Engineer: The target is the luciferase domain-containing protein from Gemmatimonadota, and the binder is a 79-residue minibinder.
Target: MTGAEREAFALRVMKEVRRWPGVQMRTHVNPLAEDPDDGIEFRLYGRQIGHVHHDCSVHVSLTRALKQTVIEQGLALPLVQAGSPAWVAFLPEIPEDAQRVIWLLRLNYVRLRRQRLSPDAAAASELLREHEGALGELTPSIATVLQRTQARAPRPLPPMT
Starting binder: MKKYKFKLSSKELKSYLKDKASDFLGDYEYGEDYFDEVEEAFDNFDSDKTPQELLEFYISDMKRFDDDEEDLIDFPFFN

In silico complex, binder last:
Amino acid sequence: MTGAEREAFALRVMKEVRRWPGVQMRTHVNPLAEDPDDGIEFRLYGRQIGHVHHDCSVHVSLTRALKQTVIEQGLALPLVQAGSPAWVAFLPEIPEDAQRVIWLLRLNYVRLRRQRLSPDAAAASELLREHEGALGELTPSIATVLQRTQARAPRPLPPMT
Amino acid sequence: MKKYKFKLSSKELKSYLKDKASDFLGDYEYGEDYFDEVEEAFDNFDSDKTPQELLEFYISDMKRFDDDEEDLIDFPFFN
């Protein structure tokens, strides 16, 4: 993409995602660089949805199950760095790839919302319905994984010794 | 333990590493159970541990619950 196309891509992603209820935007930080400003990061209530670098490469922090399904369907690439168990990457080639990036961020937004909502099935179903038009028809495997994230498993107790 | 040359102030680094701990743990089904504990540990930092050591402690604690240890990172990638 050209510099103008990269700017249009980033603006389109930012304008859409920042309007989602609870989303906060902030600078994405590279803590090892002299200039730590490394793009735009989207967060939901203390958790990261994903971020867009200045070169428009995108990283999204999914669950391990969502990552596996999304990669198997060719919707994103694995992020191979340091064995990160839940991260996927997307490398836009045209400005219209903003639609795919917004889709990935929305998938993760819905997942995070389900994890933070009480187990009130009506509220979770309403959120999913609001996003169904934009997510499109989910494959059975993605839909199943999203349904499973409503109920958070308790942490097993650590060994006493 | 891998040592990094961070370009952030001590306060900024502590805040950054707290967020990375929450991000990493949030990748797991039961990560929400850690969230308040992690927040308090970083905010009430009165330990002989550095912020990086505190992050690595929580990564190691999470590894105790995963049968496939190769899928857990030894340290969060700063992506």
Both the structures and the verdicts on binding come from computation; no experiment stands behind them. The first mutant is D27Q/D61A, with D27 on the binder's first helix and D61 on its third. True or false: it changes predicted binding very little compared with the baseline.

Analyst: False; predicted binding improves, and both edits carry forward. The binder's D27 hydrogen-bonds to the target's S61 and packs on its A86, and Q27 keeps both contacts without the negative charge. D61 has no steady contact, while A61 packs on the target's M160. Nearby, the binder's E32 gains a hydrogen bond to the target's Q115. A neutral side chain may simply suit position 27 better, but the contacts don't separate the two edits.

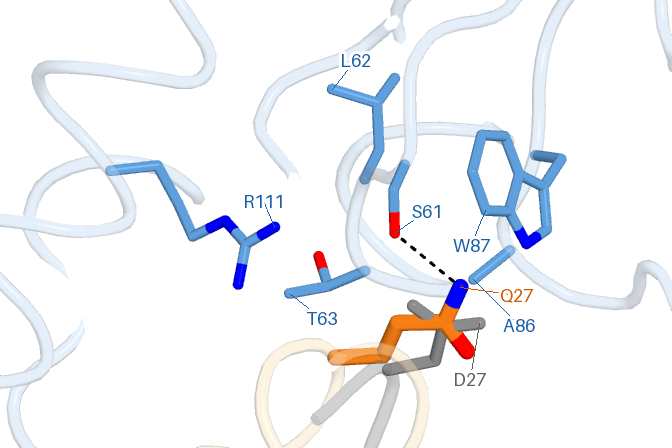
Close-up of D27Q, with the old side chain in gray, the new one in orange, and target residues including S61, A86 and W87 in blue. The close-ups each come from a single predicted structure, whose polar contacts are dashed; the description keeps to bonds found in a majority of the models.

Engineer: Next, D71L/N79Q, two loop positions near the binder's C-terminus. Is this mutant likely to gain or lose affinity?

Analyst: Likely to lose affinity, by prediction, so the baseline stays. D71 forms a salt bridge with the target's R64 and packs on P85; L71 only packs on G83. N79's backbone hydrogen-bonds to the target's H28, and its side chain bonds to H59 and packs on H51 and W87. Q79 keeps backbone bonds to H28 and H51 but loses the side-chain bond. Leucine cannot replace the lost charge pairing, which may explain part of the drop.

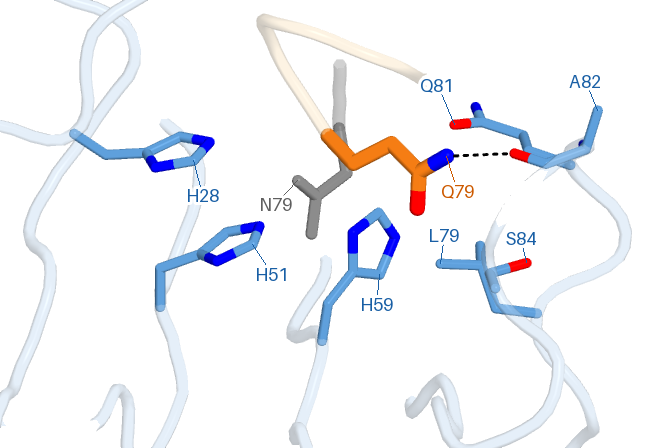
Close-up of N79Q, with target residues including H28, H51 and H59.

Engineer: E32D/F45A puts a shorter acid on helix 2 and trims a loop phenylalanine. How does this mutant bind compared with the baseline?

Analyst: It is predicted to bind far more weakly, and the baseline stands. There, E32 has a salt bridge with the target's R47 and a hydrogen bond to Q115, while F45 touches nothing steadily. The mutant's modelled complex never settles into a reliable arrangement, so its new contacts can't be read. Aspartate keeps the charge but is shorter, so lost reach toward R47 is a plausible reason, not an isolated one.

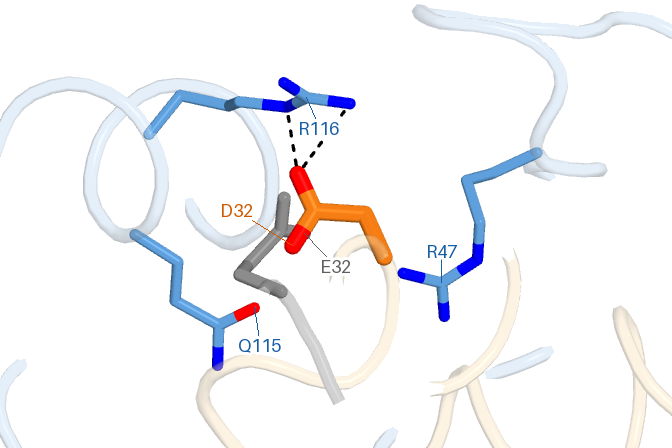
Close-up of E32D, with the target's R47, Q115 and R116.

Engineer: K7H/G26N changes a loop lysine near the binder's N-terminus and a glycine on helix 1. Should this mutant be considered a downgrade?

Analyst: No, a predicted upgrade, and both edits join the baseline. K7 packs on the target's L32, A33 and E34, pairs backbone to backbone with P31, and has a salt bridge with E34. H7 keeps everything but the salt bridge. G26 offers only its backbone, to the target's R111 and Q115; N26 packs on R47 and hydrogen-bonds to R111 through its side chain. That added polar side chain may help, though the binder also shifts and the edits arrive together.

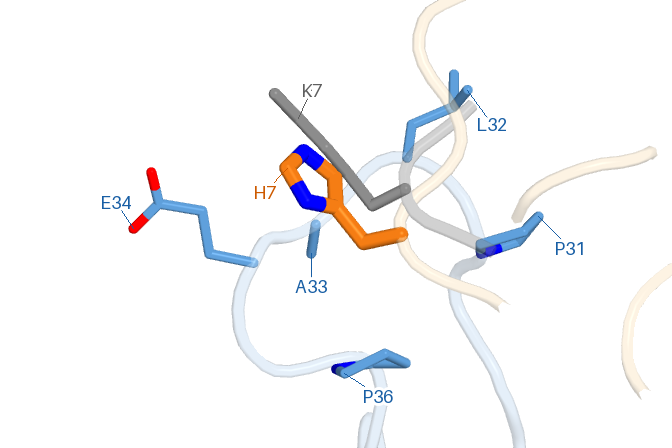
Close-up of K7H, with target residues P31, L32, A33, E34 and P36.

Engineer: G31S/N79Q edits two loop positions, and N79Q returns on the updated baseline. What does it do to binding?

Analyst: Nothing notable; predicted binding holds steady, and the baseline is unchanged. S31 keeps the backbone pairing with the target's R152 and adds packing on A151. N79's backbone bonds to the target's H28, H51 and H53; Q79 instead bonds to H28 through its side chain and packs on N30. One polar amide replaces another, which may be why the swap is tolerated here.

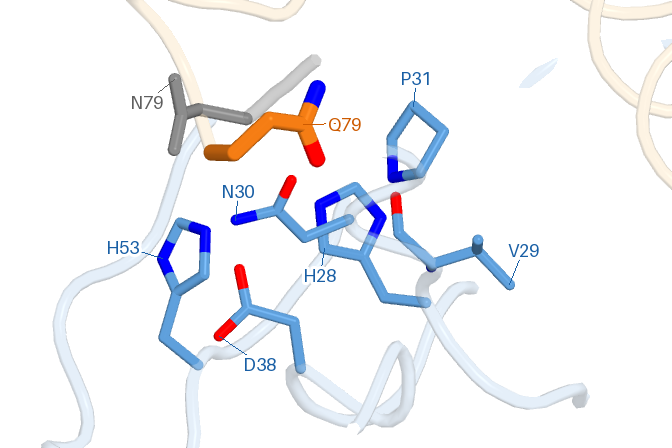
Close-up of N79Q on the updated baseline, with target residues including H28, N30 and H53.

Engineer: D19Q/F35W pairs a helix 1 acid with a helix 2 aromatic. Does it reduce how well the binder holds onto the target?

Analyst: Yes, the expected hold is greatly reduced, so neither edit is kept. D19 packs on the target's R43; Q19 still does, and adds a hydrogen bond. W35 packs on the target's R47 just as F35 does. The contact list therefore looks nearly intact at both sites. Losing a negative charge beside an arginine is a reasonable suspect, but the larger tryptophan can't be excluded.

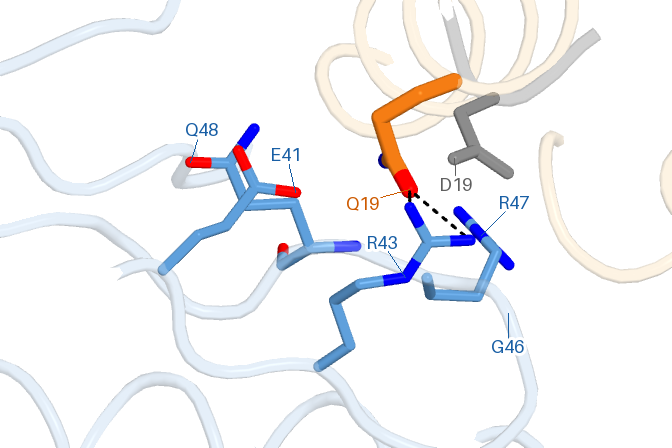
Close-up of D19Q, with target residues including R43, R47 and Q48.

Engineer: F35Q/F65I replaces one phenylalanine on helix 2 and another on helix 3. True or false: predicted binding changes very little.

Analyst: True, and the baseline stays. Q35 packs on the target's R47 as F35 does. F65 packs on the target's P154, while I65 moves to L157, another nonpolar neighbor. The binder shifts somewhat, yet the prediction holds level, so neither aromatic ring seems essential.

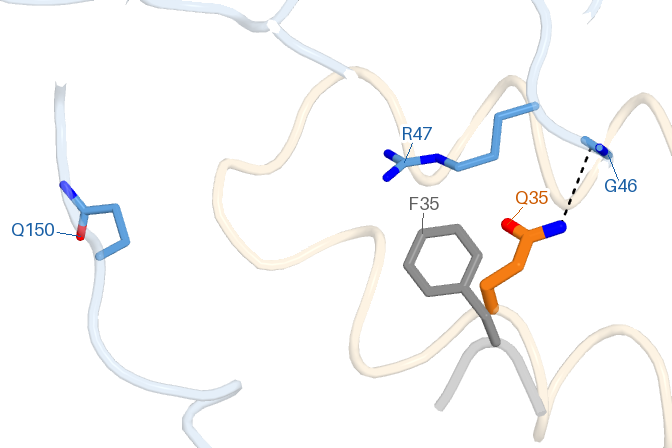
Close-up of F35Q, with the target's G46, R47 and Q150.

Engineer: L25F/F65V enlarges a helix 1 residue and shrinks the helix 3 phenylalanine. Likely to gain or lose affinity?

Analyst: Likely to lose affinity, in the model's estimate, and the baseline remains. L25 has no steady target contact, whereas F25 packs on the target's L157. V65 also packs on L157, giving up F65's contact with P154. Since F65I makes a similar move without a predicted cost, the bulkier F25 is the likelier problem, but the contacts don't settle it.

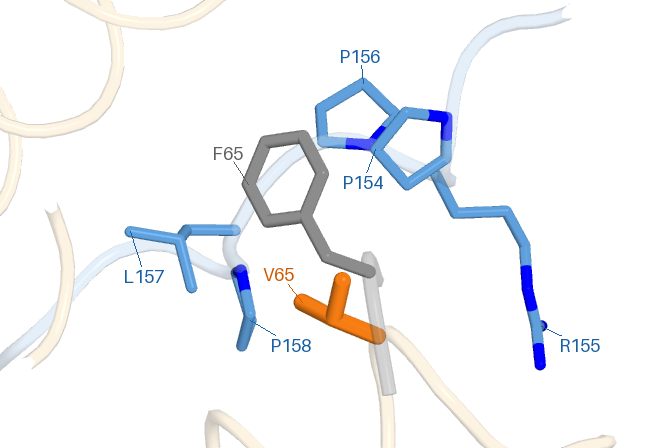
Close-up of F65V, with target residues P154 through P158.

Engineer: Y28Q/P76Y: Y28 sits on helix 1, P76 in the C-terminal loop. How does this mutant bind compared with the baseline?

Analyst: It is predicted to bind just about as the baseline does, so nothing is carried over. Y28 packs on the target's R64 and P85; Q28 instead hydrogen-bonds to R152 through both backbone and side chain. P76 packs on the target's L79, A82 and W87, while Y76 packs on L32. New polar contacts may offset the lost packing.

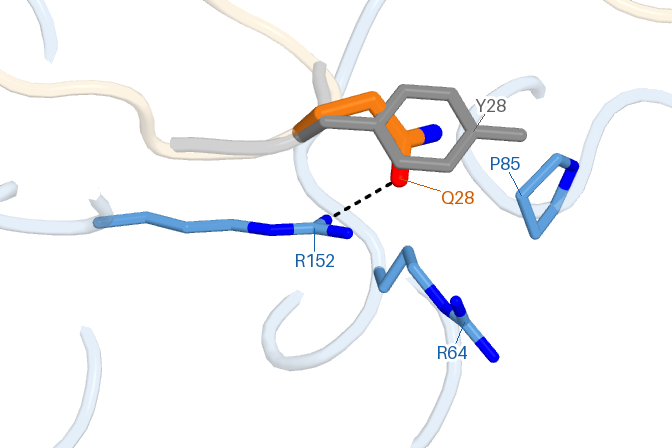
Close-up of Y28Q, with the target's R64, P85 and R152.

Engineer: N26E/F35I puts an acid on helix 1 and an aliphatic side chain on helix 2. Is this mutant a downgrade?

Analyst: No, essentially a lateral move by prediction, and the baseline stays. N26 packs on the target's R47 and bonds to R111. E26 forms salt bridges with R47, R111 and R116, and I35 keeps F35's packing on R47. Elsewhere, the binder's Y30 and G31 lose contacts with the target's A153 and R152, which may cancel the gain in charge pairing.

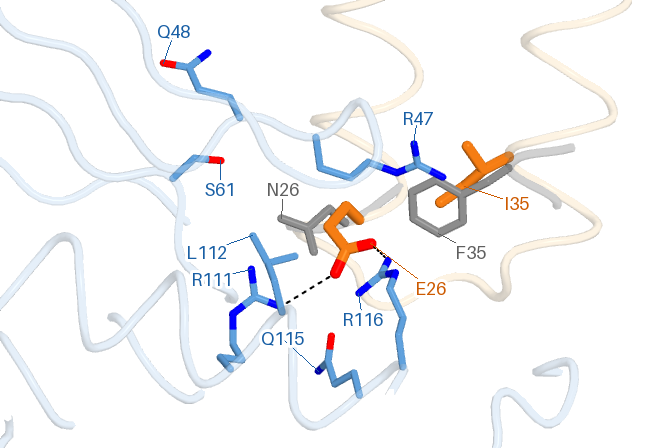
Close-up of N26E and F35I, with target residues including R47, R111 and R116.

Engineer: N26T/E29T places threonine at the end of helix 1 and in the loop after it. What does it do to binding?

Analyst: It weakens predicted binding, and the baseline holds. T26 still packs on the target's R47 and adds L112, but its bond to R111 now comes from the backbone, not the side chain. E29 packs on the target's T63 and pairs backbone to backbone with R152; T29 has only faint contacts. The lost anchoring around R152 may matter, though the edits aren't separated.

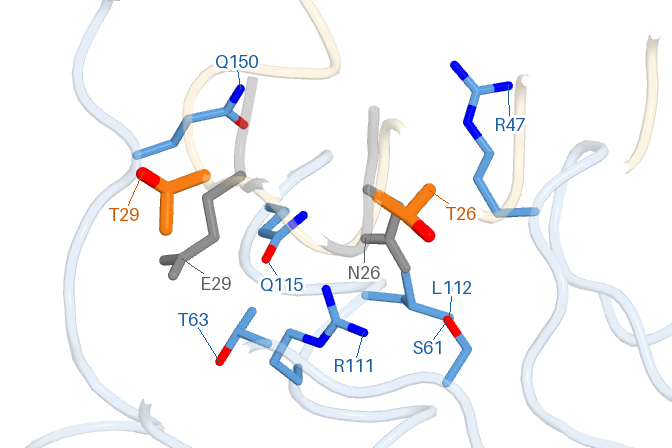
Close-up of N26T and E29T, with target residues including R47, T63 and R111.

Engineer: Y30R/F65I changes a loop tyrosine and the helix 3 phenylalanine. Does it reduce the binder's hold?

Analyst: No, the predicted hold is about the same, and the baseline is kept. Y30 hydrogen-bonds to the target's R152 and packs on R152, A153 and P154; R30 has no steady contact. I65 only grazes the target's P156 and L157. The binder shifts and gains contacts elsewhere, including from N26 to the target's R47, which may compensate.

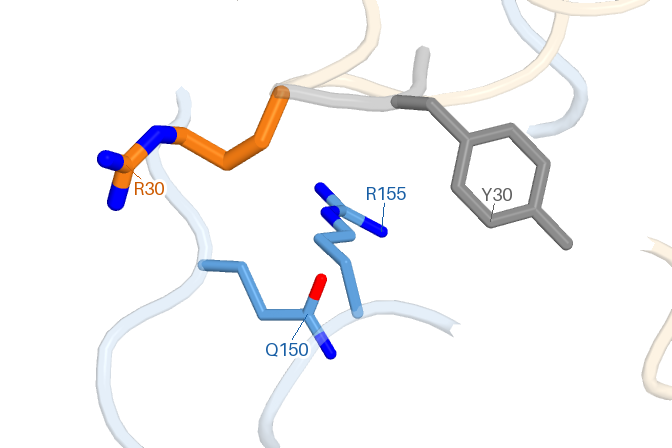
Close-up of Y30R, the old binder laid onto the new pose, with the target's Q150 and R155.

Engineer: Y30A/F78Y edits the same tyrosine and a C-terminal loop phenylalanine. True or false: predicted binding changes very little.

Analyst: False; predicted binding deteriorates, and the baseline stays. A30 has no steady contact, but neither does R30, which is tolerated. F78 packs on the target's P31 and L32, while Y78 leaves both and contacts Q81. Losing that nonpolar contact is therefore the likelier cause, though the binder shifts as well.

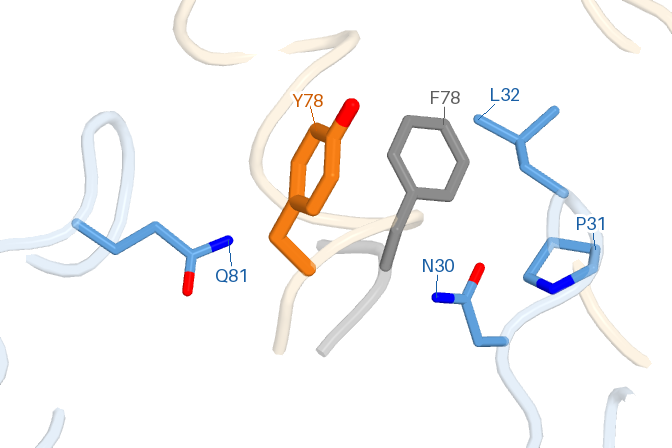
Close-up of F78Y, with the target's N30, P31, L32 and Q81.

Engineer: D19Q/N79F combines the helix 1 acid swap with an aromatic at the C-terminal residue. Gain or lose affinity?

Analyst: Likely to lose a great deal of affinity, by prediction; the baseline is untouched. Q19 still packs on the target's R43, without D19's charge. N79's backbone bonds to the target's H28, H51 and H53 all disappear, and F79 packs on L79, Q81, S84 and W87 instead. D19Q now appears in two mutants with large predicted losses, so it draws suspicion, but F79's lost polar contacts could contribute too.

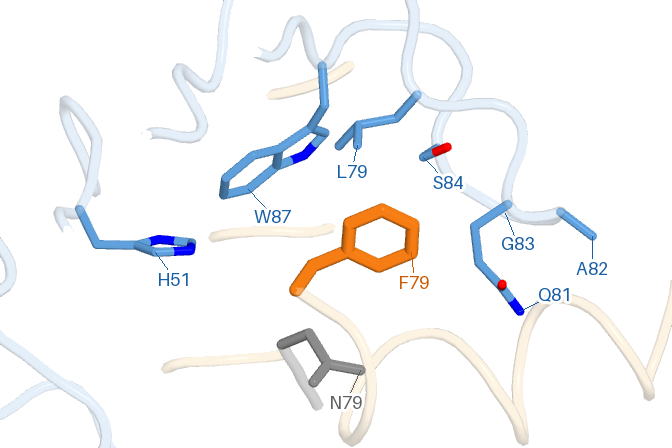
Close-up of N79F, with target residues including H51, L79 and W87.

Engineer: L8S/K63S swaps a loop leucine near the N-terminus and a helix 3 lysine for serines. How does this mutant bind?

Analyst: More weakly than the baseline, by prediction, so the baseline stands. L8 packs on the target's V29, P31 and P36; S8 only grazes P31. Position 63 makes the same faint contact with the target's R155 before and after. A small polar side chain is a poor match for that nonpolar patch, making L8S the likelier cause.

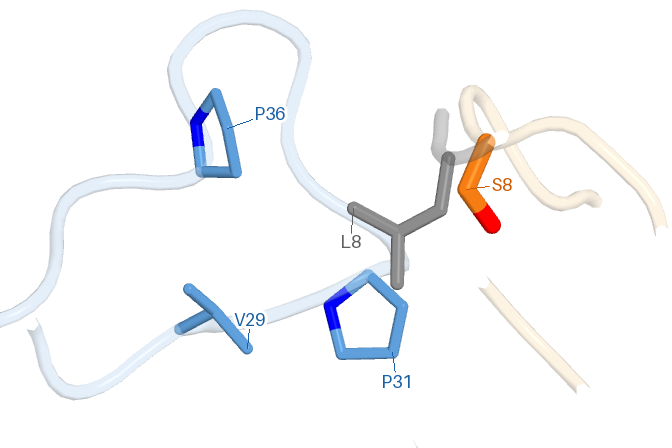
Close-up of L8S, with the target's V29, P31 and P36.

Engineer: Y28L/R64G changes the helix 1 tyrosine and a helix 3 arginine. Is it a downgrade?

Analyst: Yes, a predicted downgrade, and neither edit is kept. Y28 loses its packing on the target's R64 and P85, and L28 only brushes Q150. The binder's own R64 packs on the target's P154 and L157; G64 has just a faint contact with P158. Glycine has no side chain to cover that surface, a plausible part of the loss alongside L28.

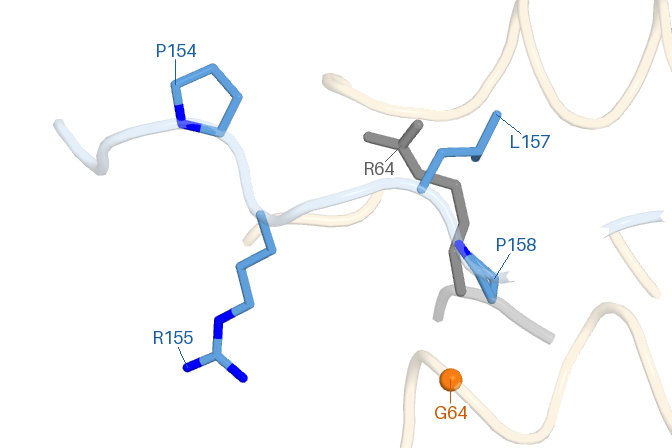
Close-up of R64G, with the target's P154, R155, L157 and P158.

Engineer: N26Q/R64F lengthens the helix 1 amide and puts an aromatic on helix 3. What does it do to binding?

Analyst: It weakens predicted binding, leaving the baseline in place. Q26 packs on the target's R47 but loses N26's hydrogen bond to R111. F64 trades contacts with the target's P154 and L157 for P158. The lost polar bond may count, but the binder shifts and the edits can't be told apart.

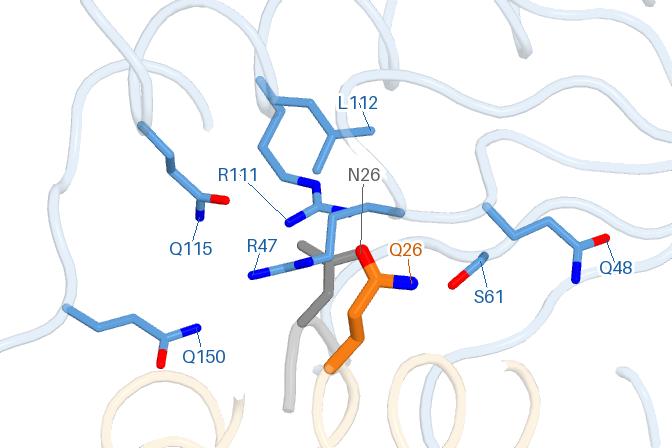
Close-up of N26Q, with target residues including R47, R111 and Q115.

Engineer: L8M/N26R keeps a nonpolar side chain in the N-terminal loop and puts a positive charge on helix 1. Does it reduce the hold?

Analyst: Yes, the predicted hold drops sharply, and the baseline stays. M8 keeps only the target's P31, losing V29 and P36. R26 packs on the target's R47 and L112 and bonds to Q115, but sets like charge close to R47. That repulsion is a likely contributor, with M8's thinner packing possibly adding to it.

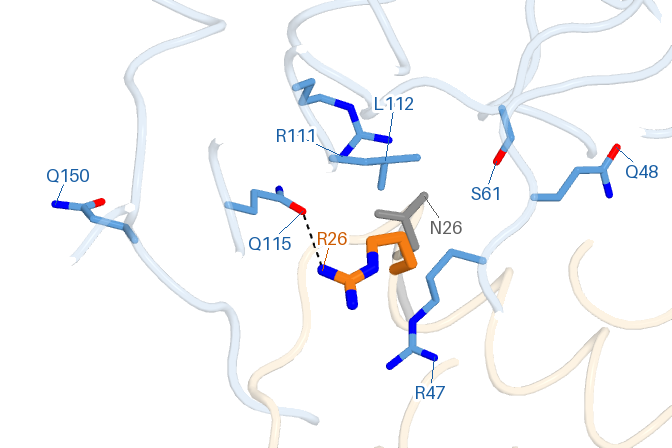
Close-up of N26R, with target residues including R47, R111 and Q115.

Engineer: Which design is best overall, then?

Analyst: The baseline carrying K7H, G26N, D27Q and D61A, predicted to bind far better than the starting design.
Final binder: MKKYKFHLSSKELKSYLKDKASDFLNQYEYGEDYFDEVEEAFDNFDSDKTPQELLEFYISAMKRFDDDEEDLIDFPFFN

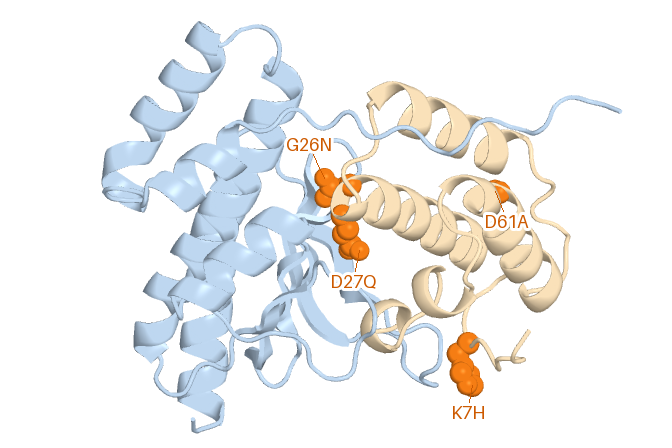
The whole final complex, with the target in pale blue, the binder in pale orange, and side chains that differ from the start as orange spheres.

Engineer: What does this target want from a binder?

Analyst: The predictions favor acids facing its arginines: D19 and D23 near R43, and E32 near R47. D19Q appears only in badly weakened mutants, and E32D in another, though always with a second edit; D23 is never tested. At position 26, asparagine is the best choice seen and glutamate holds level, while arginine, beside R47, is best avoided. Threonine and glutamine also fare worse there, but in company.

Nonpolar side chains suit the patch around V29, P31, L32 and P36. L8 and F78 cover it, and the predictions favor leaving both alone. Q27 keeps polar contact with S61 without a charge. At position 79, the backbone bonds to the target's histidines look worth protecting: glutamine gives mixed results, and phenylalanine sits in a much weaker mutant.

The binder's R64 covers P154 and L157, and both mutants that replace it are predicted to be weaker. Positions 35 and 65 look more forgiving, since F35Q, F35I and F65I all appear in mutants that hold level. Y28 and Y30 tolerate some swaps, glutamine and arginine respectively, so they are better places to explore than the acids or the nonpolar patch.